An arginine on a helix of the target, a DUF6922 domain-containing protein from the unclassified Parcubacteria group, meets both CDR1 and CDR3 of the starting nanobody. The structures and outcomes described here are all predictions, with no measured affinity behind them.

Target sequence: MALHAKKIKKLPVFFKPILWSYNIKKLDIKKHKKIIIVAAVNYGGLRHWYWIARQYGVRSVRSVLSKMPATAIRKHVRPLAKIIFSVKSFNYASRGSAKRRK

Starting nanobody: DVQLVESGGGLVQPGGSLRLSCAASGFTFSSYFMGWFRQAPGKEREFIGAINPGSGDAFYAISEKGRFTISRDNSKNTLYLQMNSLRPEDTAVYYCAKEASPTGGTSESQLYWGQGTLVTVSS

A model of the two together, with the target as the first chain:
Amino acid sequence: MALHAKKIKKLPVFFKPILWSYNIKKLDIKKHKKIIIVAAVNYGGLRHWYWIARQYGVRSVRSVLSKMPATAIRKHVRPLAKIIFSVKSFNYASRGSAKRRK
Amino acid sequence: DVQLVESGGGLVQPGGSLRLSCAASGFTFSSYFMGWFRQAPGKEREFIGAINPGSGDAFYAISEKGRFTISRDNSKNTLYLQMNSLRPEDTAVYYCAKEASPTGGTSESQLYWGQGTLVTVSS
Repeated sequence: MALHAKKIKKLPVFFKPILWSYNIKKLDIKKHKKIIIVAAVNYGGLRHWYWIARQYGVRSVRSVLSKMPATAIRKHVRPLAKIIFSVKSFNYASRGSAKRRK
Repeated sequence: DVQLVESGGGLVQPGGSLRLSCAASGFTFSSYFMGWFRQAPGKEREFIGAINPGSGDAFYAISEKGRFTISRDNSKNTLYLQMNSLRPEDTAVYYCAKEASPTGGTSESQLYWGQGTLVTVSS
């Protein structure tokens, strides 16, 4: 079918499990960029990360992730997210945490 | 069991080229996103790029300068990395990686890794 030629770009169906609390038909790829990126990084895999990189650009994804507090990104995905999107650091320190560099 | 076996590494002169291969088995290769990473001695693992199973389109790390090209041959279950204009700083172990699940998930979003192939760029 040639429906792609005139269609508004939609989230691929493989986003449904990682955005289960949303109606993905109502998500606007441009307006809801942060929601989609954060969900892909927190709960997605390489295909989700490929898609957001192609849709938004790797630099834009890095910018979104770098502005989030570290607690917005799940601990176990931070190392790979740093590697793939070139996020230099996450600020995971809370106000009560001891400095790790010492 | 998932197996990823990289090959094609070796010693190459600066300015030279190399093509790395990753032979995949134990899964339906054509259904999975694949990626290339590298790790130089004493450094953190670095992302090179990842490639779509269907179209073969790839995305590359921000630091990538267009010297490397990822491709795949689904009929041979093989992933490739073409490296051109090699420099001493490209010296590293190069790793093939497979996404863990085609649907993503909430539990383990880890990559499966090959054993790596060493590339040394030196006079």

Numbering runs sequentially along each chain and follows no antibody scheme. The arginine is target Arg47, which forms a salt bridge with binder Glu99. Nearby, target Leu46 and Tyr50 meet the binder's loops, while target Leu80, Ile83 and Ile84 face its framework. Each variant is compared with the parent, the best design up to that point.

Changing binder Glu99 to Gln in CDR3 gives a predicted loss. Besides its salt bridge, the glutamate rests against target Leu46 and hydrogen-bonds to the backbone of Arg47. Glutamine is similar in size but uncharged, so the carboxylate may matter, although the variant has no reliable pose to show why.

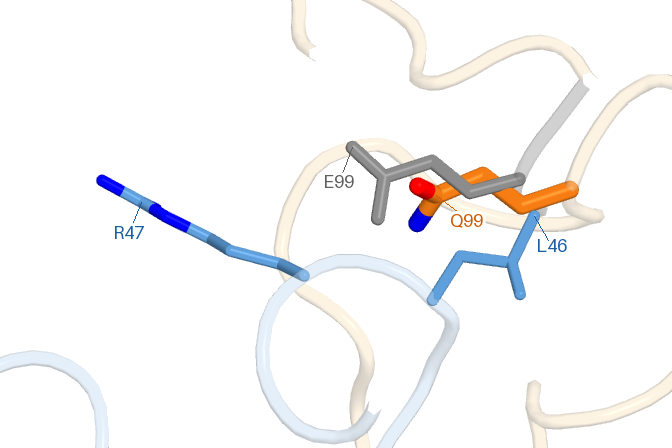
Binder Glu99 to Gln beside target Leu46 and Arg47, with the old side chain in gray, the new one in orange and target residues in blue. In every panel, a dashed line is a polar contact in that particular model; the description keeps to bonds found in a majority of the models.

With Asn52 to Ile in CDR2, the nanobody is a poorer predicted binder. The asparagine only grazes target Tyr50, and the variant cannot be placed with confidence, so the contacts leave the loss unexplained.

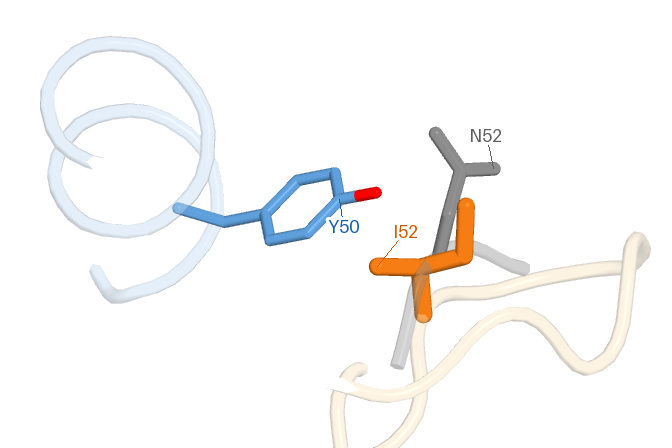
Binder Asn52 to Ile beside target Tyr50.

Binder Tyr32 to His in CDR1 leaves predicted binding about the same. Either ring makes only marginal contact with target Arg47, and a new contact between binder Phe59 and target Val58 brings no clear benefit.

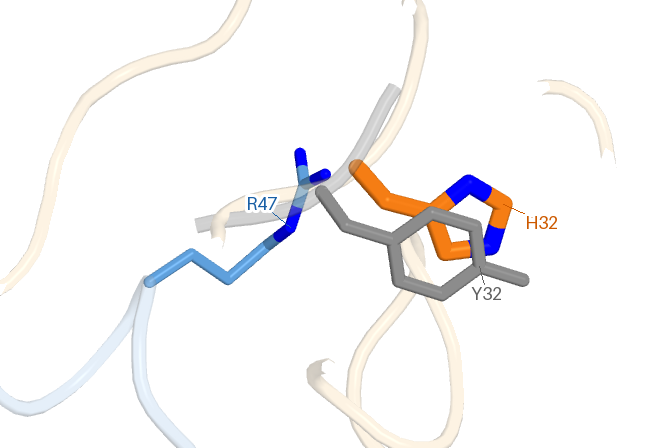
Binder Tyr32 to His beside target Arg47.

The neighboring substitution, Ser31 to Thr, is also neutral. Both residues hydrogen-bond to target Arg47 through their own backbone, which probably makes the extra methyl group immaterial.

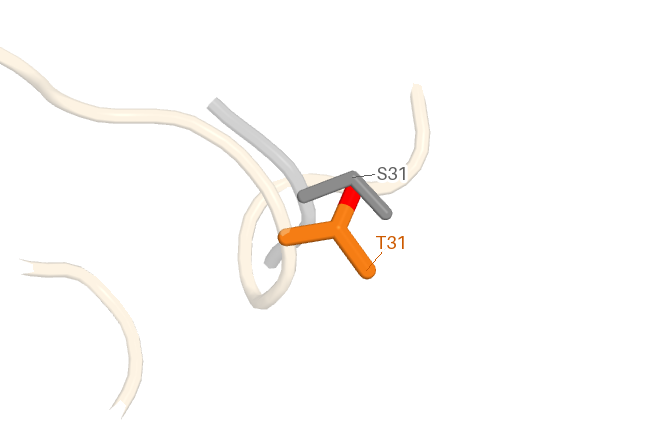
Binder Ser31 to Thr, with no target residue close enough to draw.

In CDR2, binder Ser55 to Ile makes no appreciable difference. Neither side chain engages the target consistently, although binder Asp57 picks up a hydrogen bond to target Tyr50.

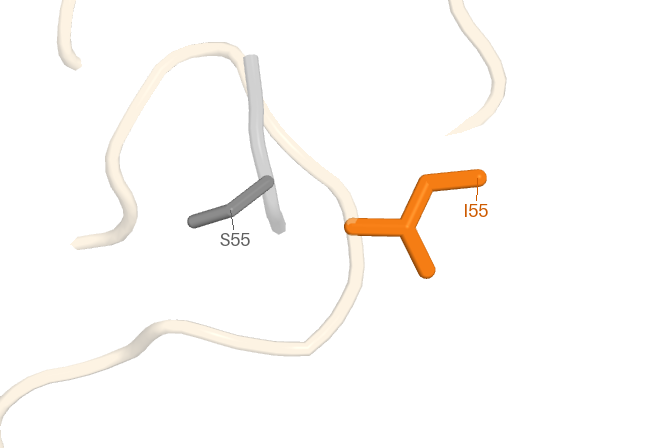
Binder Ser55 to Ile, with the old binder laid onto the new pose and no target residue in drawing range.

Binder Pro102 to Glu in CDR3 comes out level with the parent. The backbone hydrogen bond to target Arg47 persists, and the glutamate also lies against that arginine. Despite their opposite charges, no salt bridge appears between them.

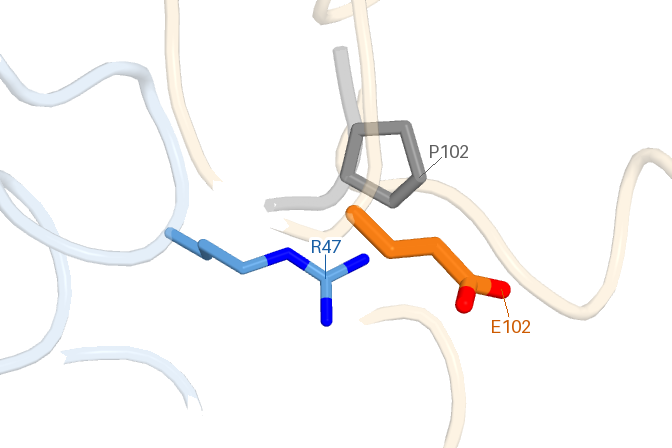
Binder Pro102 to Glu beside target Arg47.

Predicted binding holds steady with binder Gly105 to Val in CDR3. The glycine's main-chain hydrogen bond with target Tyr43 gives way to glancing contacts with target Ile18, Tyr43 and Gly44, possibly an even trade.

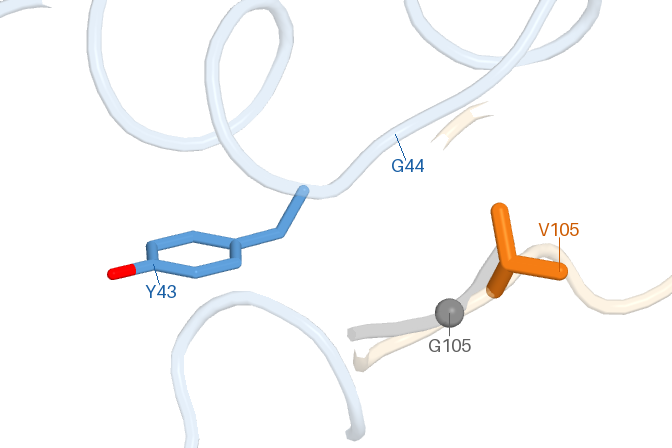
Binder Gly105 to Val beside target Tyr43 and Gly44.

Binder Tyr32 to Glu has little net effect. Like tyrosine and histidine, glutamate only brushes target Arg47, suggesting a peripheral position. Elsewhere, binder Asp57 and Glu99 gain hydrogen bonds to target Tyr50 and Leu46, respectively, while binder Ser31 loses its bond to Arg47 and binder Phe59 exchanges target Trp49 for Val58. The starting design remains the parent.

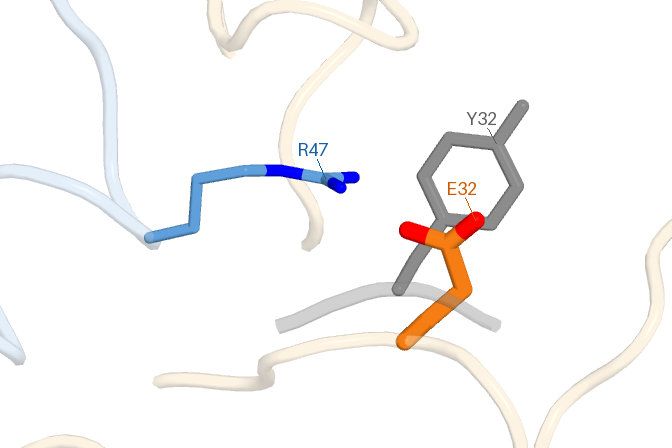
Binder Tyr32 to Glu beside target Arg47.

Binder Phe33 to Val in CDR1 is predicted to boost binding. The phenylalanine lies against target Leu46, Arg47 and Tyr50, and the valine retains Leu46 and Arg47. The backbone of binder Asp57 now hydrogen-bonds to Tyr50, and binder Phe59 trades target Trp49 for Val58. A smaller hydrophobic side chain may let CDR2 settle more comfortably, though similar rearrangements accompany the neutral Tyr32 to Glu. This variant becomes the parent.

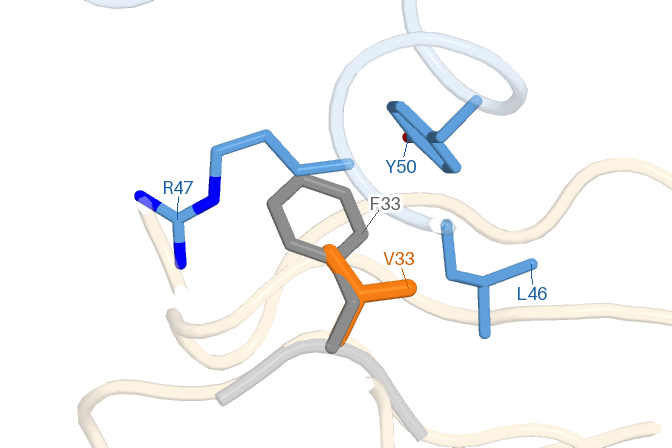
Binder Phe33 to Val beside target Leu46, Arg47 and Tyr50.

With binder Met34 to Leu in CDR1, the modelled interface deteriorates. Neither residue has a stable contact with the target, yet binder Ser31 loses its backbone hydrogen bond to target Arg47. This position usually points into a nanobody's core, so an indirect effect on loop shape is plausible. Methionine is retained.

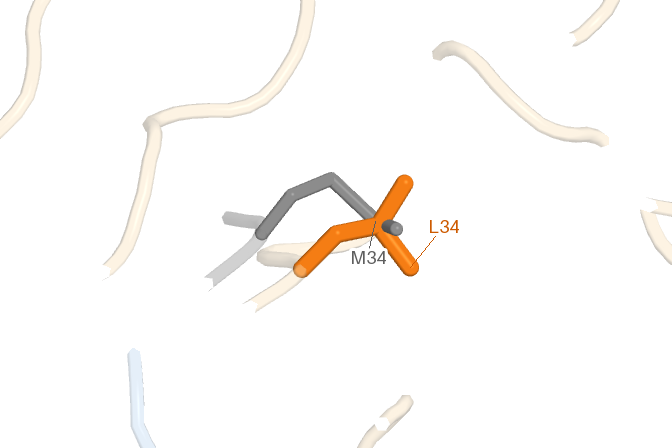
Binder Met34 to Leu, with no target residue near enough to draw.

Binder Gly105 to Ile produces a large predicted loss. In this parent the glycine only skims target Tyr43, whereas isoleucine presses against target Pro17 and Ile18, and the nanobody shifts. Binder Phe59 and Glu99 gain contacts with target Leu46 and Gly45, respectively. However, framework Phe37 loses target Ile84, framework Phe47 loses target Ile83, and the Ser31 hydrogen bond disappears. Since valine is tolerated in the earlier parent, the larger isoleucine may exceed the available room. Glycine stays.

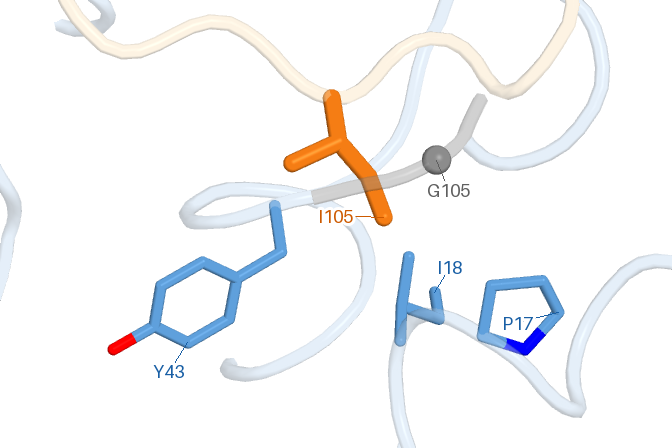
Binder Gly105 to Ile beside target Pro17, Ile18 and Tyr43.

At the next CDR3 position, Thr106 to Leu yields a predicted gain. Threonine makes only slight contact with target Tyr43 in this parent, while leucine nestles among target Gly45, Leu46, Trp49 and Leu80. Covering this nonpolar patch with a longer aliphatic side chain probably accounts for the improvement. The binder's Gly104 backbone also bonds to target His76 and its Glu108 reaches Leu80, although its Leu111 leaves Leu46. Leu106 is carried forward with Val33.

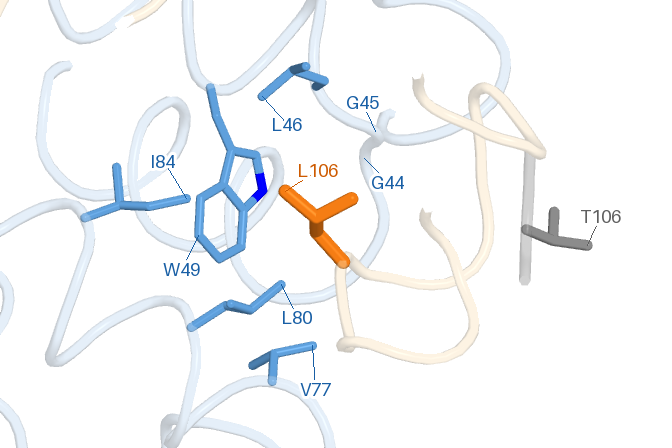
Binder Thr106 to Leu among target residues including Gly45, Leu46, Trp49 and Leu80, with the old binder laid onto the new pose.

Binder Phe59 to Gly in CDR2 is predicted to diminish binding sharply. The parent's ring sits against target Tyr50, Ala53, Val58 and Ile84, and the variant has no dependable pose. Removing the side chain likely leaves this largely hydrophobic surface uncovered and may also loosen the binder's backbone. The parent is unchanged.

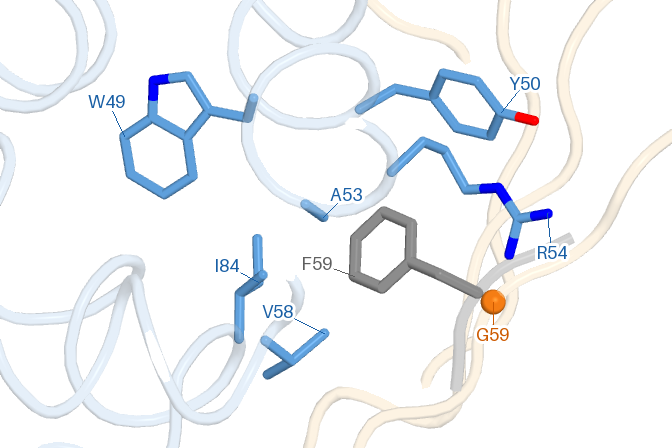
Binder Phe59 to Gly among target residues including Tyr50, Ala53, Val58 and Ile84, with the variant laid onto the parent's pose.

Changing Leu106 to Tyr makes the nanobody a much poorer predicted binder. Leucine fits against target Gly45, Leu46, Trp49 and Leu80, but no trustworthy placement emerges with tyrosine. Its rigid ring and polar hydroxyl may be too bulky or badly matched for that patch. Leucine is kept.

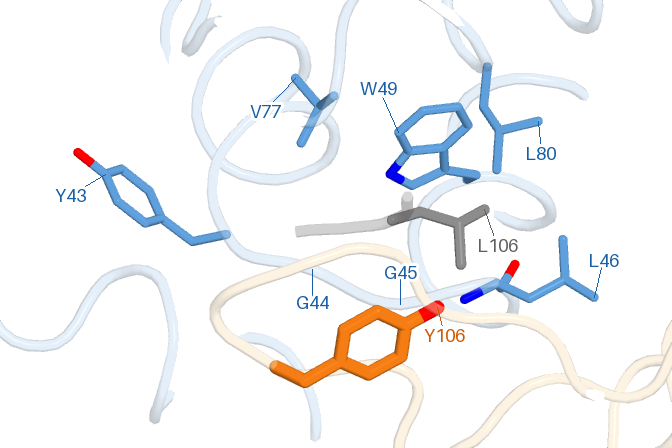
Binder Leu106 to Tyr among target residues including Gly45, Leu46, Trp49 and Leu80, with the variant laid onto the parent's pose.

With binder Phe59 to Tyr, the modelled interface deteriorates severely. The ring keeps target Tyr50 but leaves Ala53, Val58 and Ile84, instead contacting Leu46 and hydrogen-bonding to the Arg47 backbone. Binder Ala58 loses its hydrogen bond to target Arg54, binder Ile62 parts from target Arg62, and the Glu99 salt bridge breaks. The added hydroxyl appears ill suited to the nonpolar spot that phenylalanine occupies, and the substitution is dropped.

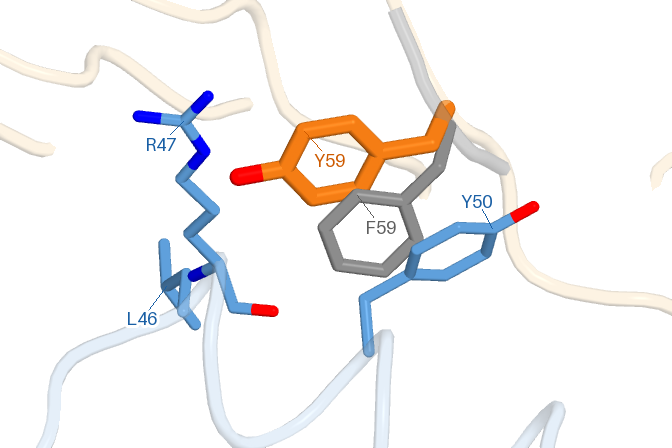
Binder Phe59 to Tyr beside target Leu46, Arg47 and Tyr50, with the old binder laid onto the new pose.

Ala100 to Lys in CDR3 gives a better predicted binder. Neither residue holds a lasting contact with the target. Neighboring Glu99 gains contact with target Gly45 but loses both its salt bridge and its hydrogen bond to Arg47, and binder Leu106 loses target Leu80. These changes do not explain the gain, though they suggest that the salt bridge is dispensable in this background. Lys100 joins the parent.

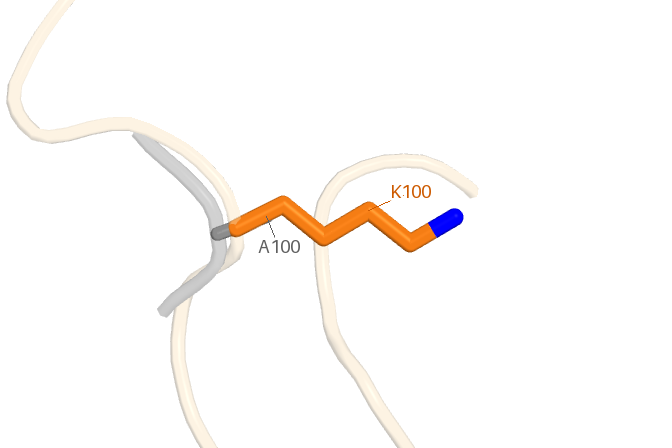
Binder Ala100 to Lys, with no target residue close enough to draw.

Reverting binder Leu106 to Thr causes a large predicted loss. Contacts with target Gly45, Leu46 and Trp49 give way to faint ones with Asn42 and Tyr43, and the pose moves. Binder Val33 loses target Arg47 and Tyr50, and binder Asn52 also loses Tyr50, all contacts present in this parent. New contacts from binder Phe37 to target Leu80, and from binder Phe59 to target Leu46 and Arg47, do not compensate. The reversal supports the inference that leucine anchors CDR3.

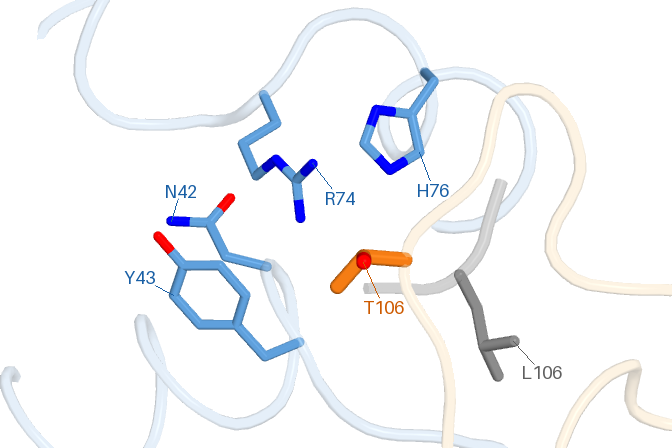
Binder Leu106 to Thr beside target Asn42, Tyr43, Arg74 and His76, with the old binder laid onto the new pose.

The best design overall combines Phe33 to Val, Ala100 to Lys and Thr106 to Leu. It is a far better predicted binder than the starting nanobody, and its interface is modelled with confidence.

Final sequence: DVQLVESGGGLVQPGGSLRLSCAASGFTFSSYVMGWFRQAPGKEREFIGAINPGSGDAFYAISEKGRFTISRDNSKNTLYLQMNSLRPEDTAVYYCAKEKSPTGGLSESQLYWGQGTLVTVSS

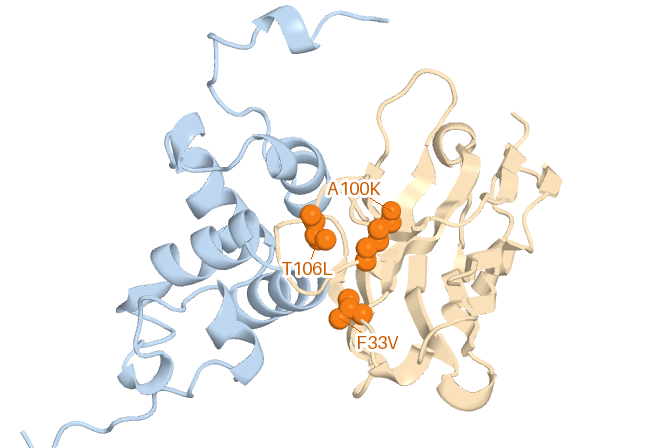
The whole final complex, with the target in pale blue, the binder in pale orange and side chains that differ from the start as orange spheres.

Against this target, the predictions favor closely fitted nonpolar side chains: leucine at binder position 106 against target Gly45, Leu46 and Trp49, and phenylalanine at 59 against target Tyr50, Ala53, Val58 and Ile84. At binder position 33, a compact valine is preferred to phenylalanine, and in the final model it reaches target Leu46, Arg47 and Tyr50. The predictions also favor glutamate at 99, which ends up hydrogen-bonded to the target Leu46 backbone, and lysine at 100, for reasons that remain unclear. Binder Gly104 and Gly105 pair with the target backbone around Tyr43. Framework Phe37 and Phe47 cover target Ile83 and Ile84, and binder Asp57 forms a salt bridge with target Arg54, though no variant tests those framework residues or the aspartate.

The binder substitutions predicted to be most damaging are glycine or tyrosine at 59, threonine or tyrosine at 106, and isoleucine at 105. Glutamine at 99, isoleucine at 52 and leucine at 34 are also disfavored, and placing extra negative charge near target Arg47, at binder position 32 or 102, brings no predicted advantage.